# Editing a minibinder against XisI

Our target was the XisI protein from Cyanophyceae.

Target sequence: MDTMMFYQNTVEKILKDYAEIPYSYGDIRQYVIVDAERTHFLLFNEGWNGKKRVHGVVTHVEIRDSKLWIHFDGTEDGITDELVTAGISKENIVLAFHPPQVRQHTGYAIA

Starting binder sequence: DRHRRFFLILLKHFNIPGMTETEAEEFIEALEDAIPEFDPEREEMQIDAYRQIIAVAKRRIKALQ

Folding the sequences together gives this model.
């Protein structure tokens, strides 16, 4: 399995596993959206908590330049530890929702 | 609470306990410099998380002194 396919399969599995976890409140669905090129992976939630609308992206990962770009991660525990445990080196993960000057303090890739 | 959860996620990105005093000082400066660049209406959670992380790093510096 080449690196691109390994990244695609790993990200998709992690996000789908999160999508299977039911919310403890409200009537909320979670699902994974993948673009046609399989380079963008979104964990999305949608539903209602009483009268309050729930609708948004929970996590957004892009595969770019042979690295995982984490544009947003609002999962309960974060997905970065799971990515590393699955065998993706920290040097191939960019925490894109930090400015570059902050990324240098994370131990992850800057770009 | 979304703010607390987001703070805890971002906190895990940094190894504050492993920082030297100088590293923590440089880290705090980086966060302080970044906060004004966020949109306070759209990125309130990130600003809030950074402020809390700065507080953690300051406590780390105090513990090293």
């Amino acid at each position: 399995m080449d690196t691109m396919m390994f990244y695609q399969n790993t990200v998709e599995k992690i996000l789908k596993d999160y999508a299977e976890i039911p919310y403890s409140y409200g009537d909320i669905r979670q699902y994974v959206i993948v673009d046609a090129e399989r380079t963008h992976f979104l964990l999305f939630n949608e539903g209602w908590n009483g009268k309050k609308r729930v609708h948004g992206v929970v996590t957004h990962v892009e595969i770019r330049d042979s690295k995982l770009w984490i544009h947003f991660d609002g999962t309960e525990d974060g997905i970065t530890d799971e990515l590393v445990t699955a065998g993706i080196s920290k040097e191939n993960i960019v925490l894109a929702f930090h400015p570059p000057q902050v990324r240098q303090h994370t131990g992850y890739a800057i770009a | 609470d979304r703010h607390r959860r987001f703070f805890l996620i971002l906190l895990k990105h940094f190894n504050i306990p492993g920082m030297t005093e100088t590293e923590a000082e440089e880290f705090i400066e980086a966060l302080e410099d970044a906060i004004p660049e966020f949109d306070p209406e759209r990125e309130e959670m990130q600003i809030d998380a950074y402020r809390q992380i700065i507080a953690v790093a300051k406590r780390r510096i105090k513990a090293l002194q």

Nobody measured binding here: every structure and every effect we will look at is a computed prediction.

## F14T

We began with the binder's Phe14, a loop residue whose ring lay against His98, Val102, His105 and Thr106 of the target. The first mutant put threonine there. Compared with the starting design, our reference, predicted affinity decreased.

Thr14 made no lasting contact with XisI, and the binder's Leu10 also slipped off target His98. A small, polar side chain probably could not span the surface that the ring had covered.

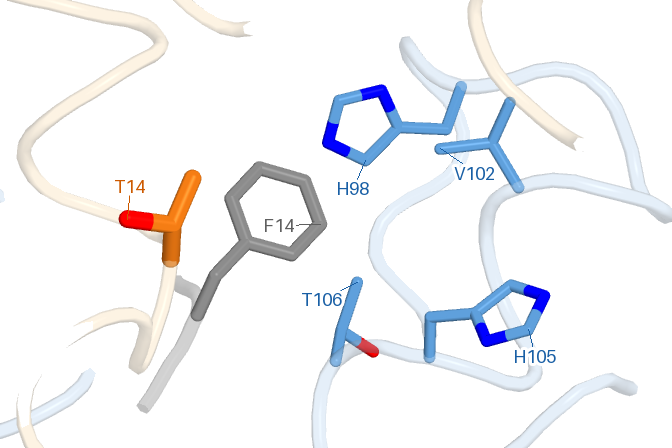
F14T beside target His98, Val102, His105 and Thr106, with the old side chain in gray, the new one in orange and target residues in blue. Dashes in these pictures mark polar contacts in a single prediction; the text counts only contacts that most of the models share.

## A34L

Now to helix 2 of the binder, where Ala34 only grazed the target's Pro99, Gln101 and Val102. We made it a leucine, and computed binding went down sharply.

The leucine did pack against those same residues, but the binder's Tyr50 lost touch with Val102. The extra bulk may have disturbed a snug fit. Notice that a residue can gain contacts while the design as a whole suffers.

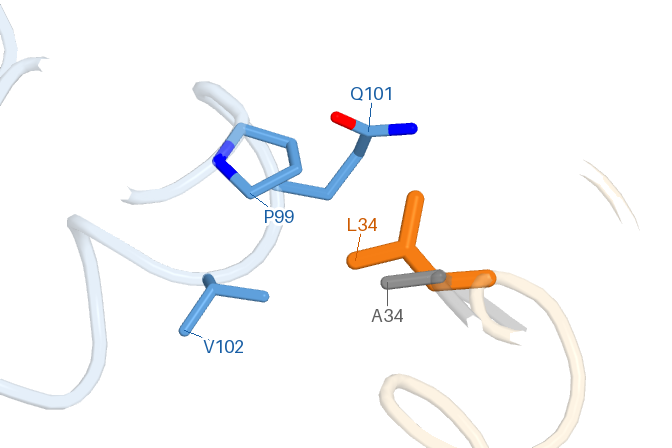
A34L with target Pro99, Gln101 and Val102.

## R5E, K12D, D33R and F38I

In helix 1, the binder's Arg5 hydrogen-bonded to the backbone of target Gly74 and rested on Glu76. Its Lys12 bonded to the backbone of target Asp77 and formed a salt bridge with Asp81. Further along the binder, Asp33 had no regular partner, and Phe38 lay on target Pro99. With all four replaced, the modelled interaction got weaker.

Glu5 now sat near the target's Glu76 and Asp12 near its Asp81, acid facing acid. Ile38 let go of Pro99, while Arg33 just brushed Gln101. Charge repulsion is a plausible explanation, though this mutant could not separate the edits.

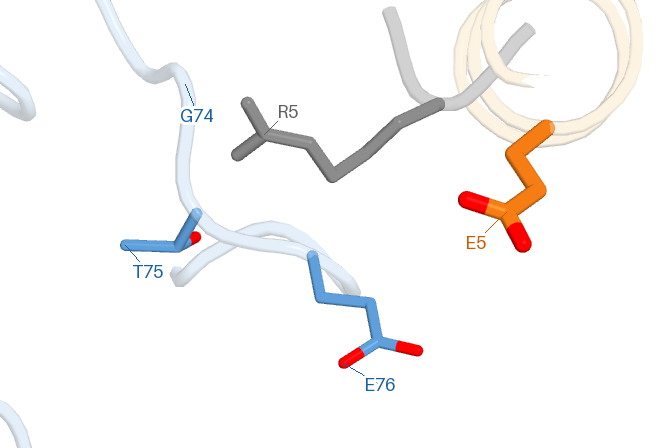
R5E with target Gly74, Thr75 and Glu76.

## R5Q

What about glutamine at binder position 5, in place of the arginine that touched target Gly74 and Glu76? This edit was predicted to be harmless, though it brought no gain, and we kept the reference.

Gln5 lost the backbone hydrogen bond and hardly reached Glu76. Apparently, neither that bond nor a positive charge here was essential.

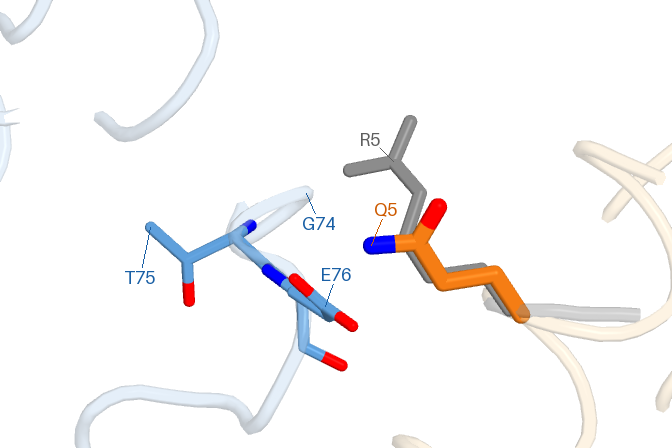
R5Q with target Gly74, Thr75 and Glu76.

## F6M, I9G, F27N and F38M

This mutant changed four hydrophobic binder residues. Phe6 had packed on the target's Phe72 and Phe97, Ile9 on Gly74 and Gly78, Phe27 on His105, and Phe38 on Pro99. Predicted affinity decreased greatly.

Of the replacements, only Asn27 stayed in contact, still on His105. The binder's Ala34 settled against target Pro99 and Gln101, but that evidently did not compensate. Lost packing probably mattered, and glycine can also destabilize a helix, but we could not single out one edit.

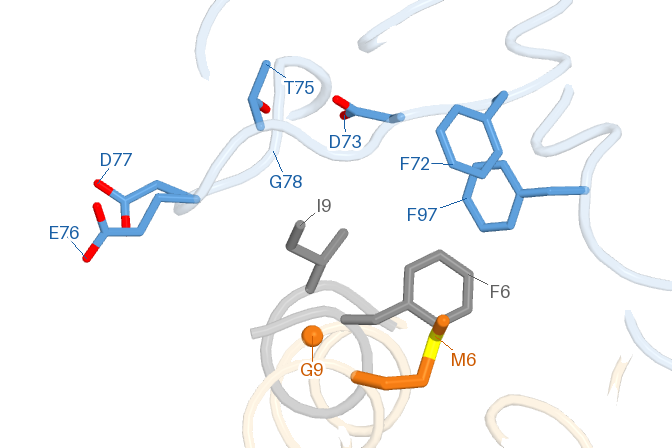
I9G and F6M with target Phe72, the Asp73 to Gly78 stretch and Phe97.

## I9L, E26S, M45A and A55E

Here the binder's Ile9, lying on target Gly74 and Gly78, became leucine. The other edits fell on Glu26, which skimmed target His105, Met45, which skimmed Phe72, and Ala55, which stood clear. Computed binding stayed about level, and the reference remained.

Leu9 lightly touched the target's Asp73, Thr75, Asp77 and Gly78. Ser26 still skimmed His105, while Ala45 and Glu55 had no steady partners. The binder's Ala30 gained contact with target Gln101, and its Phe6 left Phe72. These changes were either minor or cancelled out.

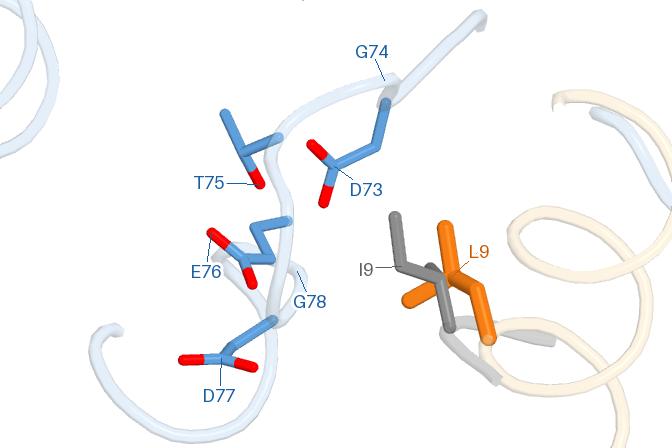
I9L with the target stretch from Asp73 to Gly78.

## L10I

Leu10, in the binder's first helix, sat against target Phe97 and His98. When we swapped it for isoleucine, the modelled interaction was essentially unchanged, and the edit was not carried forward.

Ile10 reached the same partners. This spot seemed to accept a differently branched hydrophobic side chain.

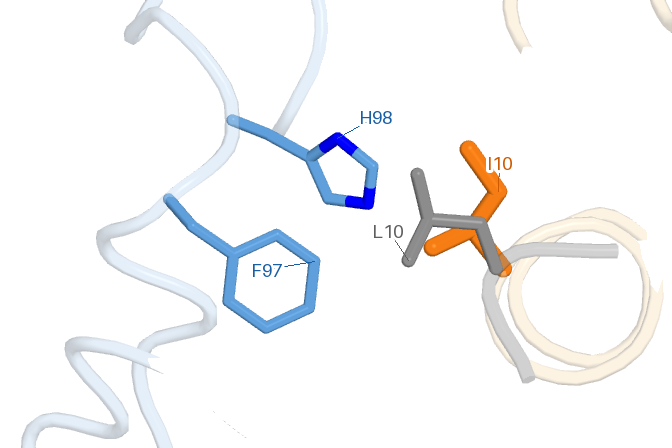
L10I with target Phe97 and His98.

## M19P

The binder's Met19 lay in a loop, without any consistent contact with XisI. Proline in its place was predicted to be harmful.

Pro19 did not engage the target either, yet helix 1 loosened: Phe6 left target Phe72, Ile9 left Gly78, and Lys12 lost its bond to the Asp77 backbone. Direct contacts at position 19 cannot explain this. Perhaps proline's restricted backbone altered how the loop held that helix.

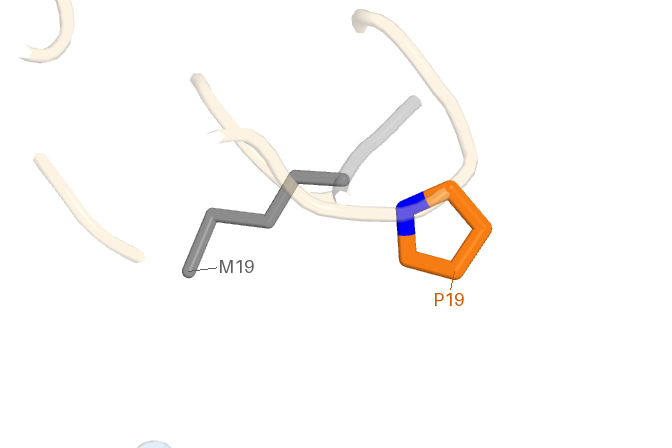
M19P, with the old binder laid onto the new pose and no target residue near enough to draw.

## I9R

We returned to the binder's Ile9, resting on target Gly74 and Gly78, and tried arginine. Predicted affinity increased, and this mutant became the reference.

Arg9 hydrogen-bonded to the backbone of the target's Asp73 and Thr75 and packed along Asp77 and Gly78. Elsewhere on the binder, Arg5 gained a salt bridge to Glu76 and Ala34 met Pro99, although Phe6 left Phe72 and Lys12 lost its Asp77 bond. Why might arginine suit this place? The target stretch is acidic and offers backbone oxygens, a natural match for a long, positively charged hydrogen-bond donor.

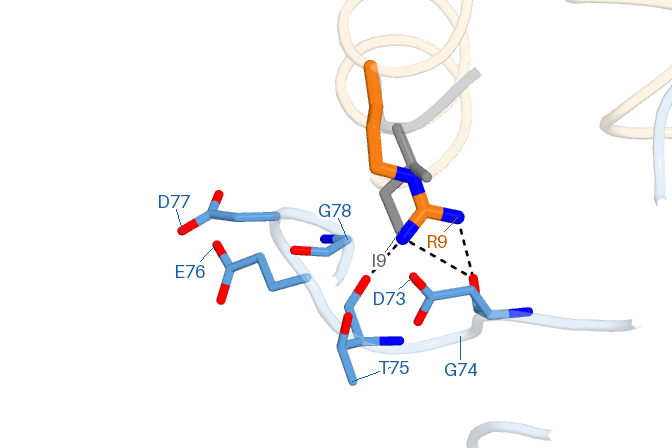
I9R with the target stretch from Asp73 to Gly78.

## F14L

On the new reference, we revisited the binder's Phe14, still covering target His98, Val102, His105 and Thr106. With leucine there, the modelled interaction got much weaker.

Leu14 held on to His105 alone. The neighbouring His13 lost the target's Leu95, Phe97 and His98 and moved against Tyr108, while binder Asn15 and Met19 picked up His105. This suggests that the flat ring both covered its own patch and kept its neighbour in position, which a smaller hydrophobic group could not do.

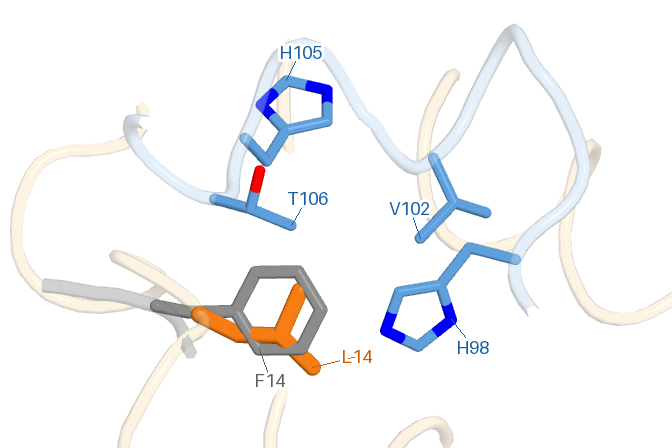
F14L with target His98, Val102, His105 and Thr106.

## F14Y

Next came tyrosine at the same binder position, adding a hydroxyl to the ring that lay across the target's His98 to Thr106 patch. Computed binding went down steeply.

Tyr14 still packed on Val102, His105 and Thr106, and it hydrogen-bonded to His98. The binder's Ala34 lost target Pro99, but the contacts hardly account for so large a drop. Possibly the hydroxyl was costly to accommodate in a site closely fitted to phenylalanine.

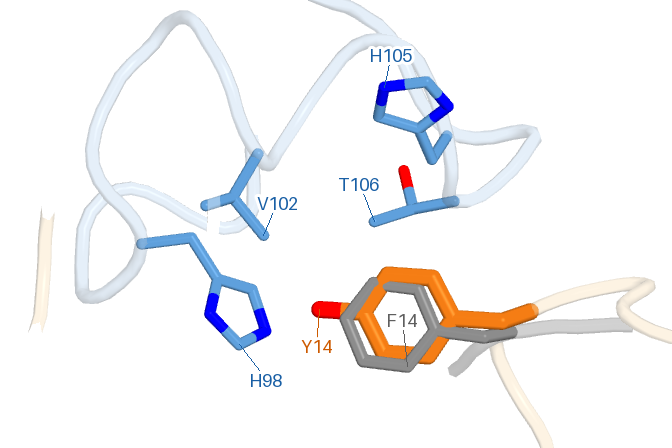
F14Y with target His98, Val102, His105 and Thr106.

## L10K, H13Y, E26K and Y50F

Several of these binder residues converged on target His98. Leu10 packed against it. His13 hydrogen-bonded to it while lying on Leu95 and Phe97, and Tyr50, from helix 3, bonded to it while packing on it, Pro99 and Val102. Glu26 merely grazed His105. Together, the edits were predicted to be very harmful.

Tyr13 and Phe50 kept their packing, with Tyr13 also reaching target Thr80, but neither bonded to His98. Lys10 and Lys26 made only glancing contact, and Arg9 lost its bonds to the target backbone. The missing hydrogen bonds are likely suspects, as is a charge placed beside Phe97.

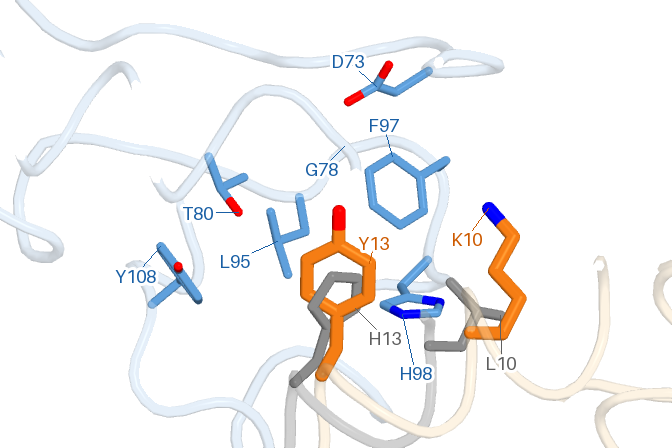
H13Y and L10K with nearby target residues, including Thr80, Leu95, Phe97 and His98.

## L10Q, H13V, F14Y and A30R

This mutant altered the binder's Leu10, His13 and Phe14, all touching target His98, along with Ala30, which lay on Gln101. Predicted affinity decreased drastically.

No reliable binding arrangement emerged, so we had no new contacts to interpret. F14Y had been very harmful in the predictions on its own and may have sufficed, leaving the other edits unjudged.

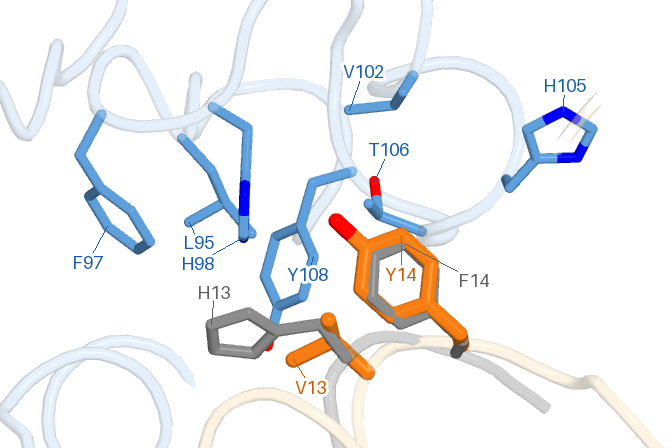
H13V and F14Y with nearby target residues, including Leu95, Phe97, His98, Val102 and His105.

## K12S, A34E, Q46N and Y50F

In the reference, binder Lys12 paired with target Asp81, Ala34 touched Pro99, Gln46 bonded to the Phe97 backbone, and Tyr50 bonded to His98 amid its packing. After these four edits, computed binding went far down.

Again the placement of the binder was too uncertain to read. Chemically, serine cannot form a salt bridge, asparagine has less reach than glutamine, phenylalanine lacks a hydroxyl, and glutamate adds bulk and charge beside Pro99. Any of these could have contributed.

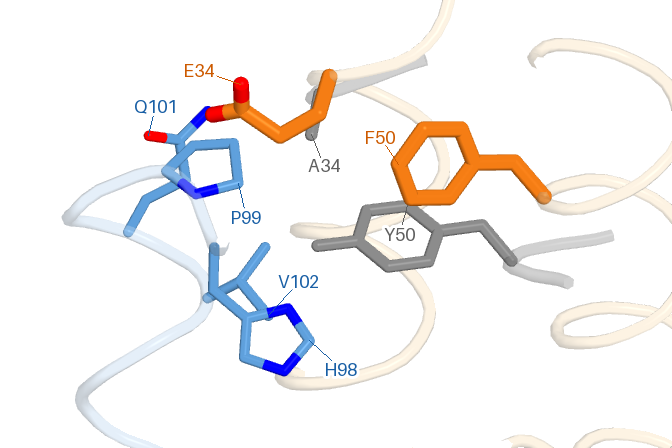
Y50F and A34E, with the mutant laid onto the earlier design's pose, beside target His98, Pro99, Gln101 and Val102.

## R5V, R9F, L10F and E26A

Here we replaced the binder's Arg5, paired with target Glu76, and Arg9, bonded to the Asp73 and Thr75 backbone. We also changed Leu10, against target His98, and Glu26, at the edge of His105. The modelled interaction got weaker.

Val5 lost contact, and Phe9 packed on Asp73 and Phe97 without arginine's hydrogen bonds. Phe10 reached Phe97 and His98, Ala26 still grazed His105, and the binder's Gln46 lost its backbone bond to Phe97. Removing both arginines from the acidic stretch probably cost something, though we could not apportion the loss.

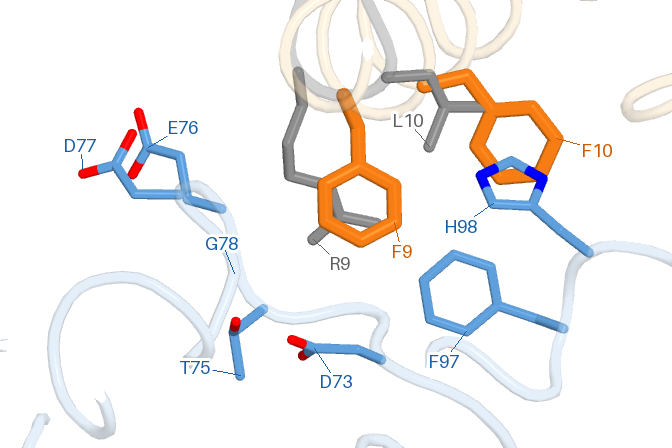
R9F and L10F with nearby target residues, including Asp73, Thr75, Asp77, Phe97 and His98.

## L10F, H13N, N15D and F27L

This mutant changed binder Leu10, on target His98, and His13, which bonded to His98 and packed on Leu95 and Phe97. It also changed Asn15, which had no steady partner, and Phe27, on target His105. The combination was predicted to be helpful and became the reference.

Phe10 lay against both Phe97 and His98. Asn13 preserved histidine's packing and hydrogen bond, Leu27 stayed on His105, and Asp15 remained free. The binder's Lys12 regained its bond to the Asp77 backbone, although Arg5 lost its salt bridge. Broader aromatic packing with the His98 bond intact may explain the gain, but no edit was isolated, and L10F had also appeared in the preceding, unfavorable mutant.

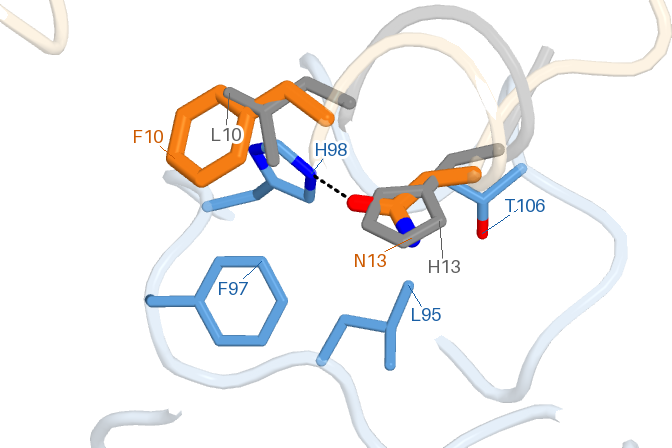
H13N and L10F with target Leu95, Phe97, His98 and Thr106.

## What XisI wants from a binder

That last mutant was the best overall, carrying I9R, L10F, H13N, N15D and F27L. Its interface was modelled with confidence, and its predicted binding was far stronger than the starting design's.

Final binder sequence: DRHRRFFLRFLKNFDIPGMTETEAEELIEALEDAIPEFDPEREEMQIDAYRQIIAVAKRRIKALQ

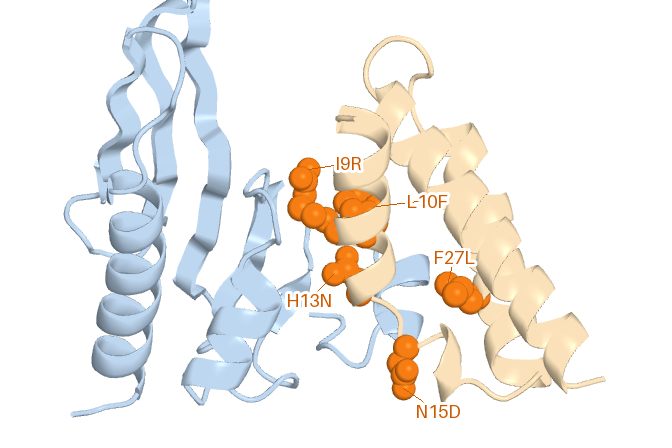
The whole final complex, with the target in pale blue, the binder in pale orange and the side chains that differ from the start as orange spheres.

So what did the predictions favor? Along the target's acidic stretch, they favored arginine at binder position 9, donating hydrogen bonds to the backbone. The best design also kept Lys12 paired with target Asp81. Position 5 tolerated glutamine, but acids at 5 and 12 are best avoided, on the evidence of one combined mutant.

Around target His98, the clearest preference was phenylalanine at binder position 14, where threonine, leucine and tyrosine all lowered predicted affinity. Position 10 appeared to suit a hydrophobic side chain, and position 13 a compact one able to hydrogen-bond to His98. The best design retained the bonds from Tyr50 to His98 and from Gln46 to the Phe97 backbone, with Leu27, Leu31 and Phe38 covering the target's His105, Val102 and Pro99, respectively. None of those five positions was tested alone.

Finally, the predictions favored keeping binder position 34 small and keeping proline out of position 19, even though that residue made no steady contact with the target.